A nanobody against an acidic helix of a bacterial putative RNA-binding protein

A glutamate held between two binder arginines marks this site on a putative RNA-binding protein from bacteria. It shares a helix with three nearby glutamates. All structures and binding effects described here come from computational prediction, not laboratory measurement.

Target sequence: MTQRKPLSPTQRKHLKGLAHALKPMVMVGKEGVTESVVTAADEVLATQELIKVRFQEFKEQRNELSEELAERANAHLVGIIGHMATLYRPHANPDKRKIRLPKA

Starting nanobody, numbered sequentially rather than by an antibody scheme: QVKLQQSGGGLVQPGGSLRLSCAASESIVRFLRIGWYRQAPGNQRELVATIYRFGTTNYADSVKGRFTISRDNAKNTVYLQMNNLEPGDTAVYYCNLRPFNSGGSYDDYWGQGTQVTVSS

Folding the sequences together gives this model.
């Protein structure tokens, strides 16, 4: 199991800025955070590192479901705006990372 | 601060069963993930079983079909039913509660550990 260091406030702000223009690549429907949703998130995170996830339901549970999805996809939950959650998982090989985080 | 009190370990023969319990000092329904880990001498602590807030369970491949995680929300207690135990299940077992990280970073809560020994 790969350990994840928490994102610093500076790093989180940087990722939020990068995420502003992104369109959602993963959808969470009425069935919630299913295995297929987790698999889809994992696949997209492996190539994009920073993604948006759109919740079509779950207004009150969205924060908690976003944290569950992030945990199961081994990703950071960067933030939630409206019905969108932003997830981040850097490439395991530092040389292949597309996003450079500022220092903590 | 959530306190976790474990019970139910011990010595058992191969093929036997044990039930581990972990009682929390407050409600467990609001945690992201509730689970059991184990650590044998010389090994890293490994995941055994988890249950998420909304019901999803996960098991390590080595325990699937033999172990069952469950919870009693009224008693704030999580259980691990361990059947058909093998010597390879010998370890210290820890219960774990992971809170939701609602805009902050929160540490997990860990039980004190309980020894399970499977020996002929």
């Amino acid at each position: 199991m790969t350990q994840r260091k928490p994102l610093s406030p500076t790093q989180r702000k940087h990722l939020k800025g990068l995420a502003h223009a992104l369109k959602p690549m993963v959808m969470v429907g009425k069935e919630g955070v299913t295995e297929s949703v987790v698999t889809a998130a994992d696949e997209v995170l492996a190539t994009q590192e920073l993604i948006k996830v759109r919740f079509q339901e779950f207004k009150e549970q969205r924060n908690e479901l976003s944290e569950e999805l992030a945990e199961r996809a081994n990703a950071h939950l960067v933030g939630i705006i409206g019905h969108m959650a932003t997830l981040y998982r850097p490439h395991a090989n530092p040389d292949k990372r597309k996003i450079r985080l500022p220092k903590a | 601060q959530v306190k976790l009190q474990q019970s139910g370990g011990g010595l058992v023969q191969p093929g036997g069963s044990l039930r581990l319990s972990c009682a929390a000092s407050e409600s467990i329904v609001r945690f992201l993930r509730i689970g059991w880990y184990r650590q044998a001498p010389g090994n890293q602590r490994e995941l055994v079983a988890t249950i998420y807030r909304f019901g999803t369970t996960n098991y390590a491949d080595s325990v699937k079909g033999r172990f069952t995680i469950s919870r009693d929300n009224a008693k704030n207690t999580v259980y691990l039913q361990m059947n058909n135990l093998e010597p390879g299940d010998t370890a210290v077992y820890y219960c774990n509660l992971r809170p939701f990280n609602s805009g902050g970073s929160y540490d997990d809560y860990w039980g004190q550990g309980t020894q399970v020994t499977v020996s002929s």

That glutamate is the target's Glu71, and its salt-bridge partners are Arg33 in CDR1 and Arg98 in CDR3. The nanobody's Leu32, Tyr52, Phe54 and Phe100 lie along the same helix, between target Gln61 and Arg72. Each step starts from the best design so far.

The first step, F54L+S102R, is predicted to bind worse than the starting design. In CDR2, Leu54 keeps the phenylalanine's contacts with target Gln61, Glu64 and Leu65, but offers less surface. In CDR3, Arg102 only grazes target Glu67, giving up the serine's backbone hydrogen bond without forming a salt bridge. Either replacement could be responsible.

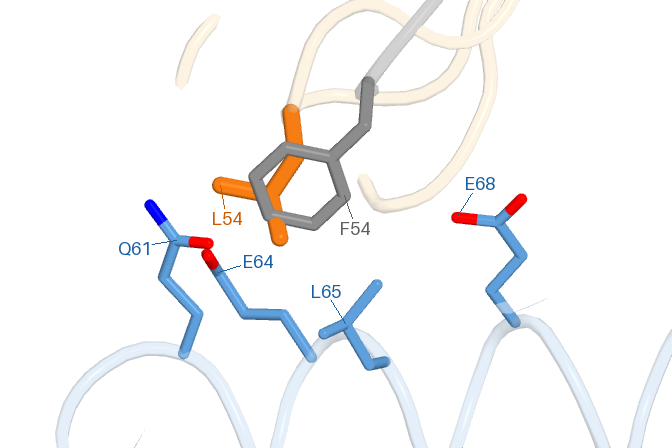
F54L, with the old side chain gray, the new one orange, and target Gln61, Glu64, Leu65 and Glu68 blue. These views use one predicted model apiece and draw its polar contacts as dashes; the text counts only contacts that most of the models share.

For Y52F+F100Y, computed binding is on par with the starting design, which is retained. Position 52 in CDR2 still rests on target Glu68, Glu71 and Arg72, and position 100 in CDR3 on Glu64 and Glu67. The rings apparently matter more here than their hydroxyls.

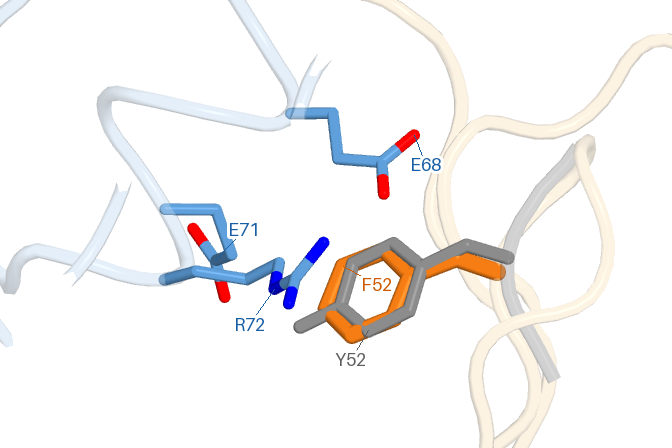
Y52F beside target Glu68, Glu71 and Arg72.

Against the same design, L32Y+F100R+S105M is predicted to be far worse. Leu32 in CDR1 had lain against target Glu67, Glu68 and Glu71, and Phe100 against Glu64 and Glu67, while Ser105 in CDR3 brushed target Pro6. The variant cannot be placed reliably, so no new contacts explain the loss. Added positive charge is evidently no guarantee on this acidic surface.

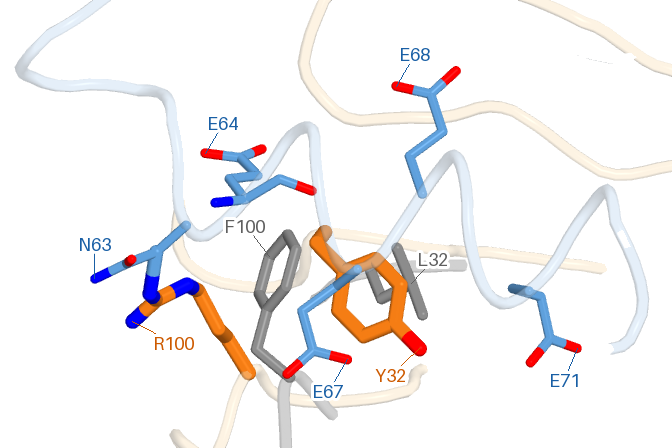
L32Y and F100R with target Asn63, Glu64, Glu67, Glu68 and Glu71.

Y52D+F100D+S105D is expected to weaken binding greatly, and its position on the target is uncertain. Two binder rings that covered target glutamates become short carboxylates, with a third added in CDR3. Charge repulsion and lost packing are both plausible causes.

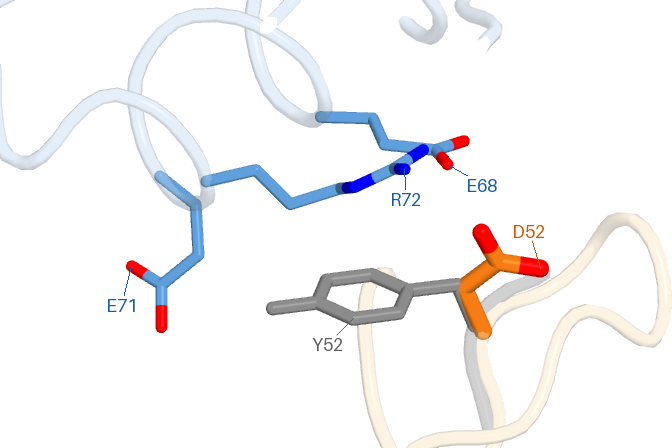
Y52D, laid onto the earlier design's pose, near target Glu68, Glu71 and Arg72.

The modelled grip of R30K+F54K+F100G loosens sharply, again leaving no dependable pose. Arg30 in CDR1 had no lasting target contact, so suspicion falls on the two lost phenylalanines, which flanked target Glu64. Lysine lacks their flat face, and glycine has no side chain to pack.

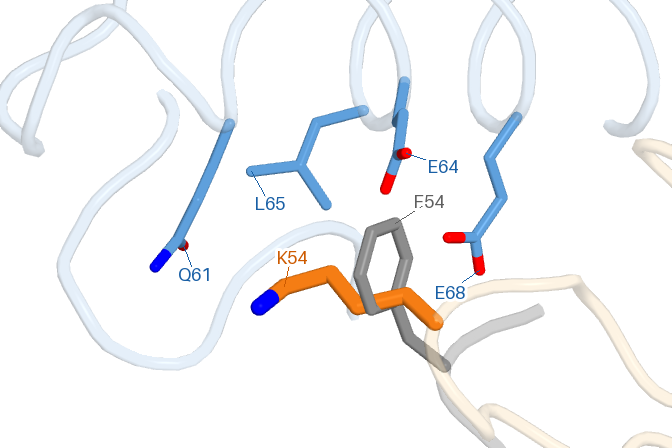
F54K with target Gln61, Glu64, Leu65 and Glu68.

The L32M+T56R variant is predicted to bind worse. Met32 keeps target Glu67 and Glu71 but loses Glu68. Thr56 in CDR2 had only skimmed target Glu68 and Arg72, whereas arginine hydrogen-bonds to the target backbone at Val33 and lies against its Thr34 and Arg72. Bringing two positive charges together may offset those gains.

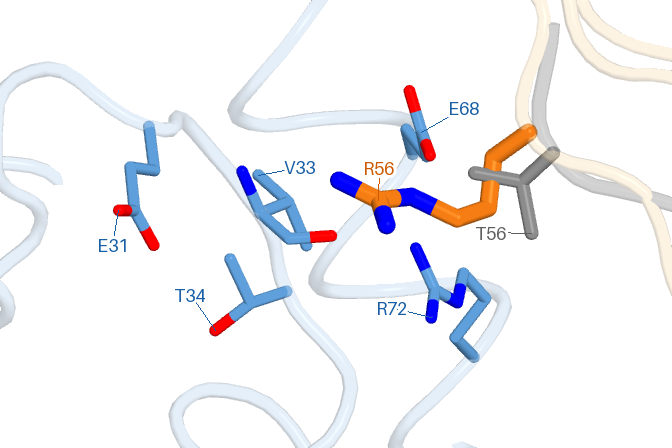
T56R among target Glu31, Val33, Thr34, Glu68 and Arg72.

For R53K+T56S, computed binding is far stronger, and both replacements are carried forward. Lys53 in CDR2 preserves the arginine's salt bridge to target Glu64 and also packs against it. Ser56 turns a glancing contact into a hydrogen bond with target Arg72. Slimmer side chains of the same chemistry may let the loop sit more snugly, though the credit cannot be divided.

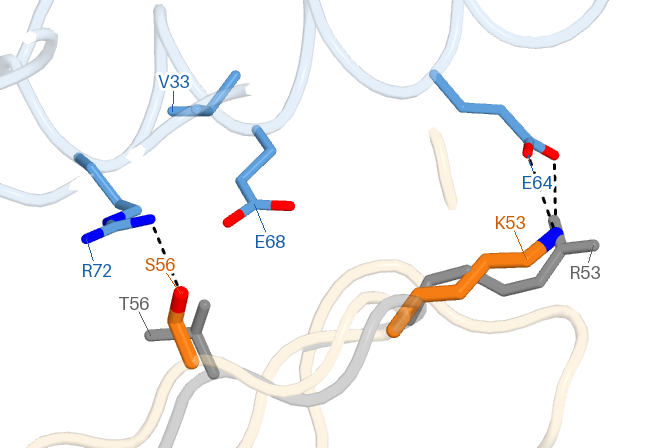
T56S and R53K with target Val33, Glu64, Glu68 and Arg72.

Against this new best design so far, Y52Q+N101Q is predicted to be far worse. Gln101 in CDR3 keeps the asparagine's backbone hydrogen bond to target Glu67. Gln52 still meets target Glu68 and Arg72 but loses Glu71, and the nanobody shifts. The missing ring is the likelier cause.

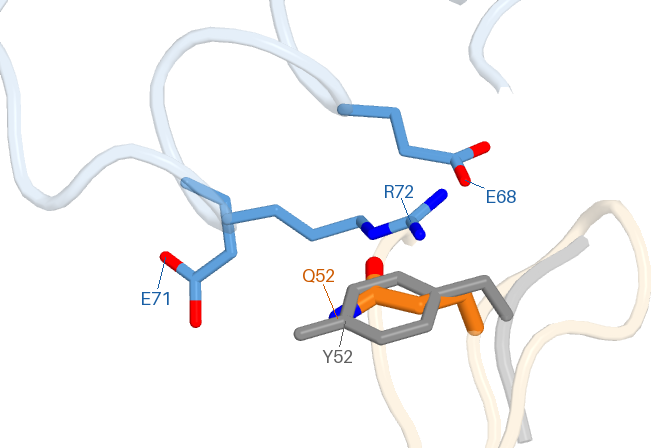
Y52Q beside target Glu68, Glu71 and Arg72.

F54Q+Y106F is expected to weaken binding greatly. Gln54 leaves the patch formed by target Gln61, Glu64 and Leu65 and rests on Glu68 instead, while position 106 in CDR3 loses only a faint touch on target Arg4. A polar amide is probably a poor cover for the target's leucine.

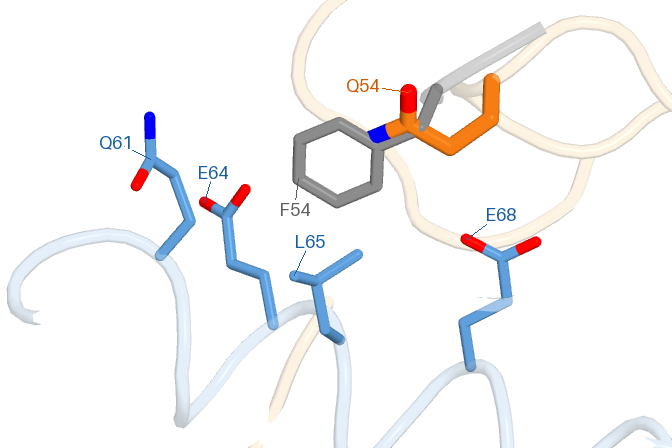
F54Q with target Gln61, Glu64, Leu65 and Glu68.

With Y52P+S102T, the modelled grip slackens severely, and no reliable complex emerges. Proline cannot span target Glu68, Glu71 and Arg72 as tyrosine did, and may distort CDR2. Branched threonine could also disturb the backbone hydrogen bond from Ser102 to target Glu67.

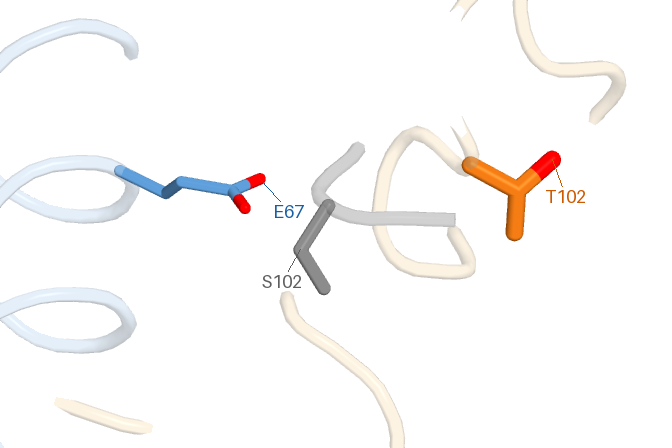
S102T, laid onto the earlier design's pose, next to target Glu67.

The F54Y+F100Y variant is predicted to bind worse. Tyr100 keeps the phenylalanine's contacts. Tyr54 stays on target Gln61 and Leu65 but trades packing on Glu64 for a hydrogen bond. Since F100Y was tolerated alongside Y52F, the hydroxyl at 54 is the main suspect, perhaps because its bond does not repay the cost of shedding water.

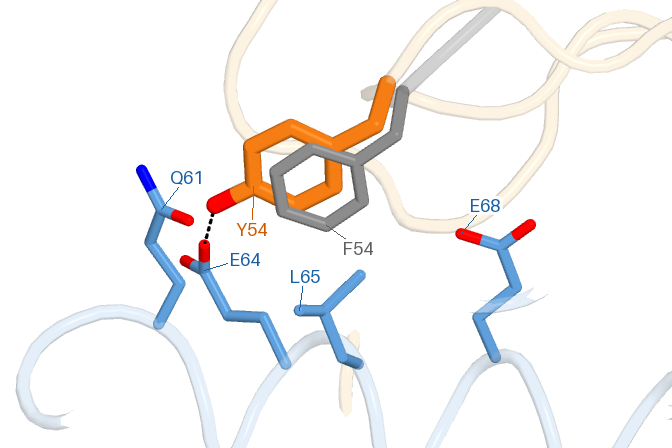
F54Y with target Gln61, Glu64, Leu65 and Glu68.

For L32Y+Y106W, computed binding is far weaker. Leu32 had touched target Glu68 and Glu71, whereas the larger tyrosine meets Glu64, Glu67 and Glu68. Position 106 merely swaps a brush with target Arg4 for one with Pro6. New hydrogen bonds appear elsewhere, but those from Ser56 to target Arg72 and from Ser102 to target Glu67 vanish, suggesting that the added bulk unsettles neighbouring loops.

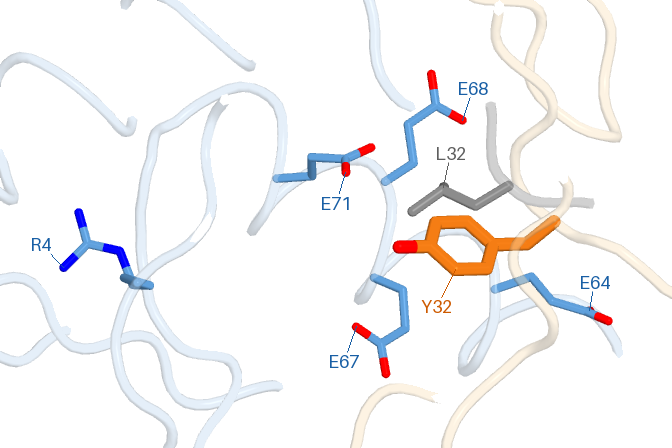
L32Y among target Arg4, Glu64, Glu67, Glu68 and Glu71.

Against the best design so far, S56A+N101L is predicted to be better, and both replacements stay. Leu101 retains the backbone hydrogen bond to target Glu67 and adds packing on target Arg4, in a loop near the chain's start. Ala56 gives up the hydrogen bond to target Arg72, and the binder's Tyr37 leaves target Met1. The leucine's nonpolar contact may outweigh these losses.

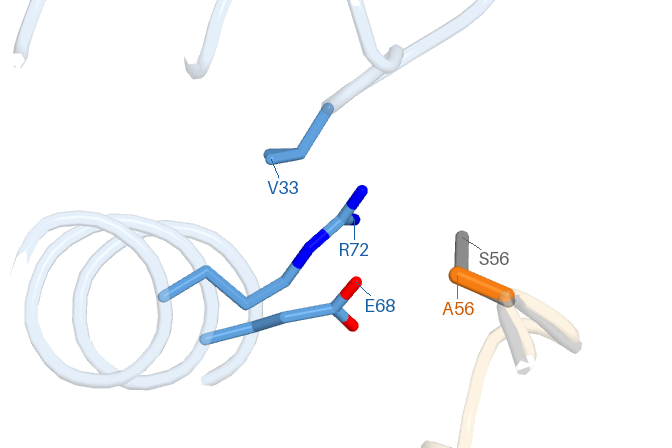
S56A near target Val33, Glu68 and Arg72.

I34V+N58M+S105N is expected to strengthen binding, and all three replacements are kept. Their own contacts explain little: Met58 in CDR2 just reaches target Arg72, while Val34 in CDR1 and Asn105 have no steady target partner. The benefit may be indirect, since the binder's Tyr52 gains a hydrogen bond to target Glu71 and its Asp108 a salt bridge to target Arg4.

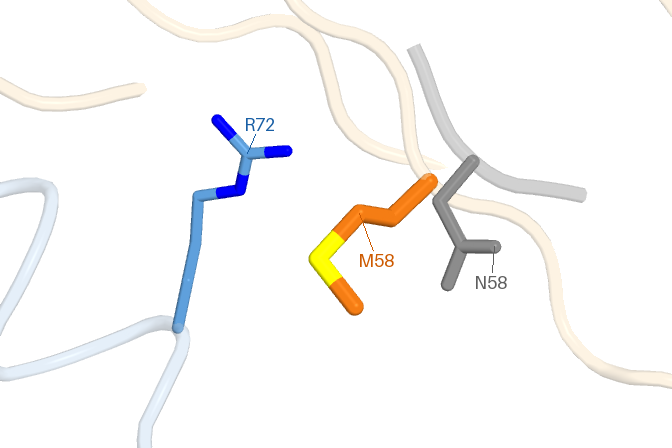
N58M beside target Arg72.

The modelled grip of L32F+P99F loosens sharply. Phe32 spreads over all four target glutamates where leucine now touches only Glu68, and the nanobody shifts. In CDR3, Phe99 loses the proline's backbone hydrogen bond to target Arg4, and the binder's Arg98 and Leu101 also part from that residue. Wider contact with the helix seems not to make up for releasing the loop.

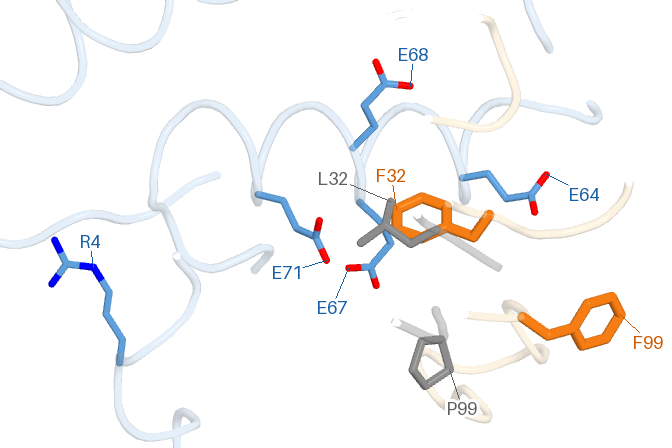
L32F and P99F with target Arg4, Glu64, Glu67, Glu68 and Glu71.

The A56Q+L101W variant is predicted to bind worse. Gln56 extends to pack against target Val33 and Arg72. Trp101 keeps the backbone bond to target Glu67 but lies on target Arg12 instead of Arg4. The binder also loses the Asp108 salt bridge, along with the packing of Tyr52 on target Glu71 and Tyr106 on target Pro6. The larger side chains appear to displace more useful contacts.

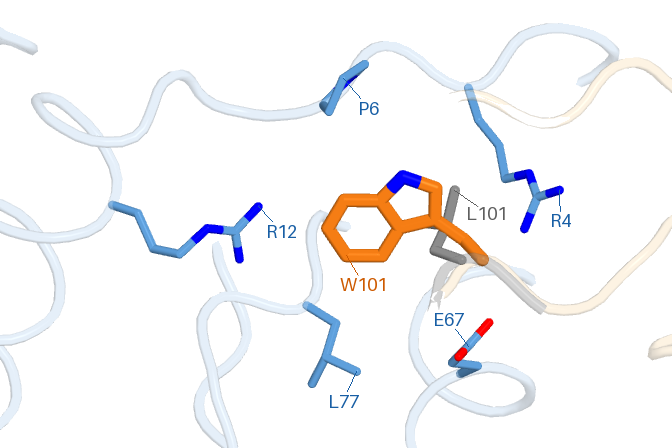
L101W among target Arg4, Pro6, Arg12, Glu67 and Leu77.

The best design overall is I34V+R53K+T56A+N58M+N101L+S105N, predicted to bind far better than the start, with a confidently modelled interface.

Final sequence: QVKLQQSGGGLVQPGGSLRLSCAASESIVRFLRVGWYRQAPGNQRELVATIYKFGATMYADSVKGRFTISRDNAKNTVYLQMNNLEPGDTAVYYCNLRPFLSGGNYDDYWGQGTQVTVSS

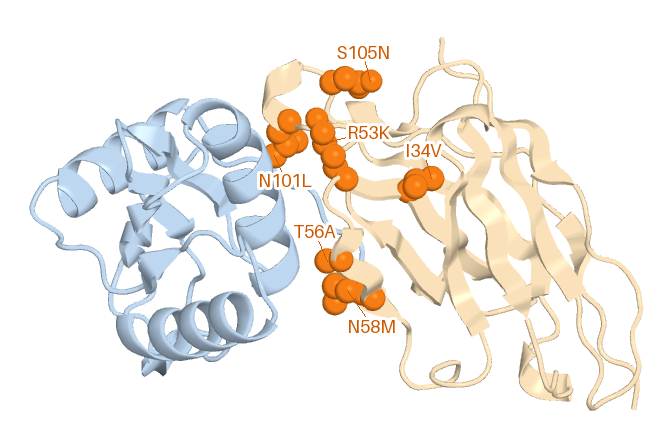
The whole final complex, with the target pale blue, the binder pale orange and side chains that differ from the start as orange spheres.

The predictions favor a binder that covers the acidic helix with rings and pairs its charges selectively. That means tyrosine or phenylalanine at 52 and 100, phenylalanine at 54 over target Leu65, Lys53 against target Glu64, and Arg33 and Arg98 against target Glu71. In the favored CDR3, positions 101 and 102 make backbone hydrogen bonds to target Glu67, while Pro99, Leu101 and Asp108 hold target Arg4. Leucine is preferred at 32 and a small residue at 56. Although every replacement is judged in combination with others, the predictions argue against removing the rings at 52, 54 and 100, facing the glutamates with acids, or adding bulk at 32, 56, 99 and 102 or beyond leucine at 101.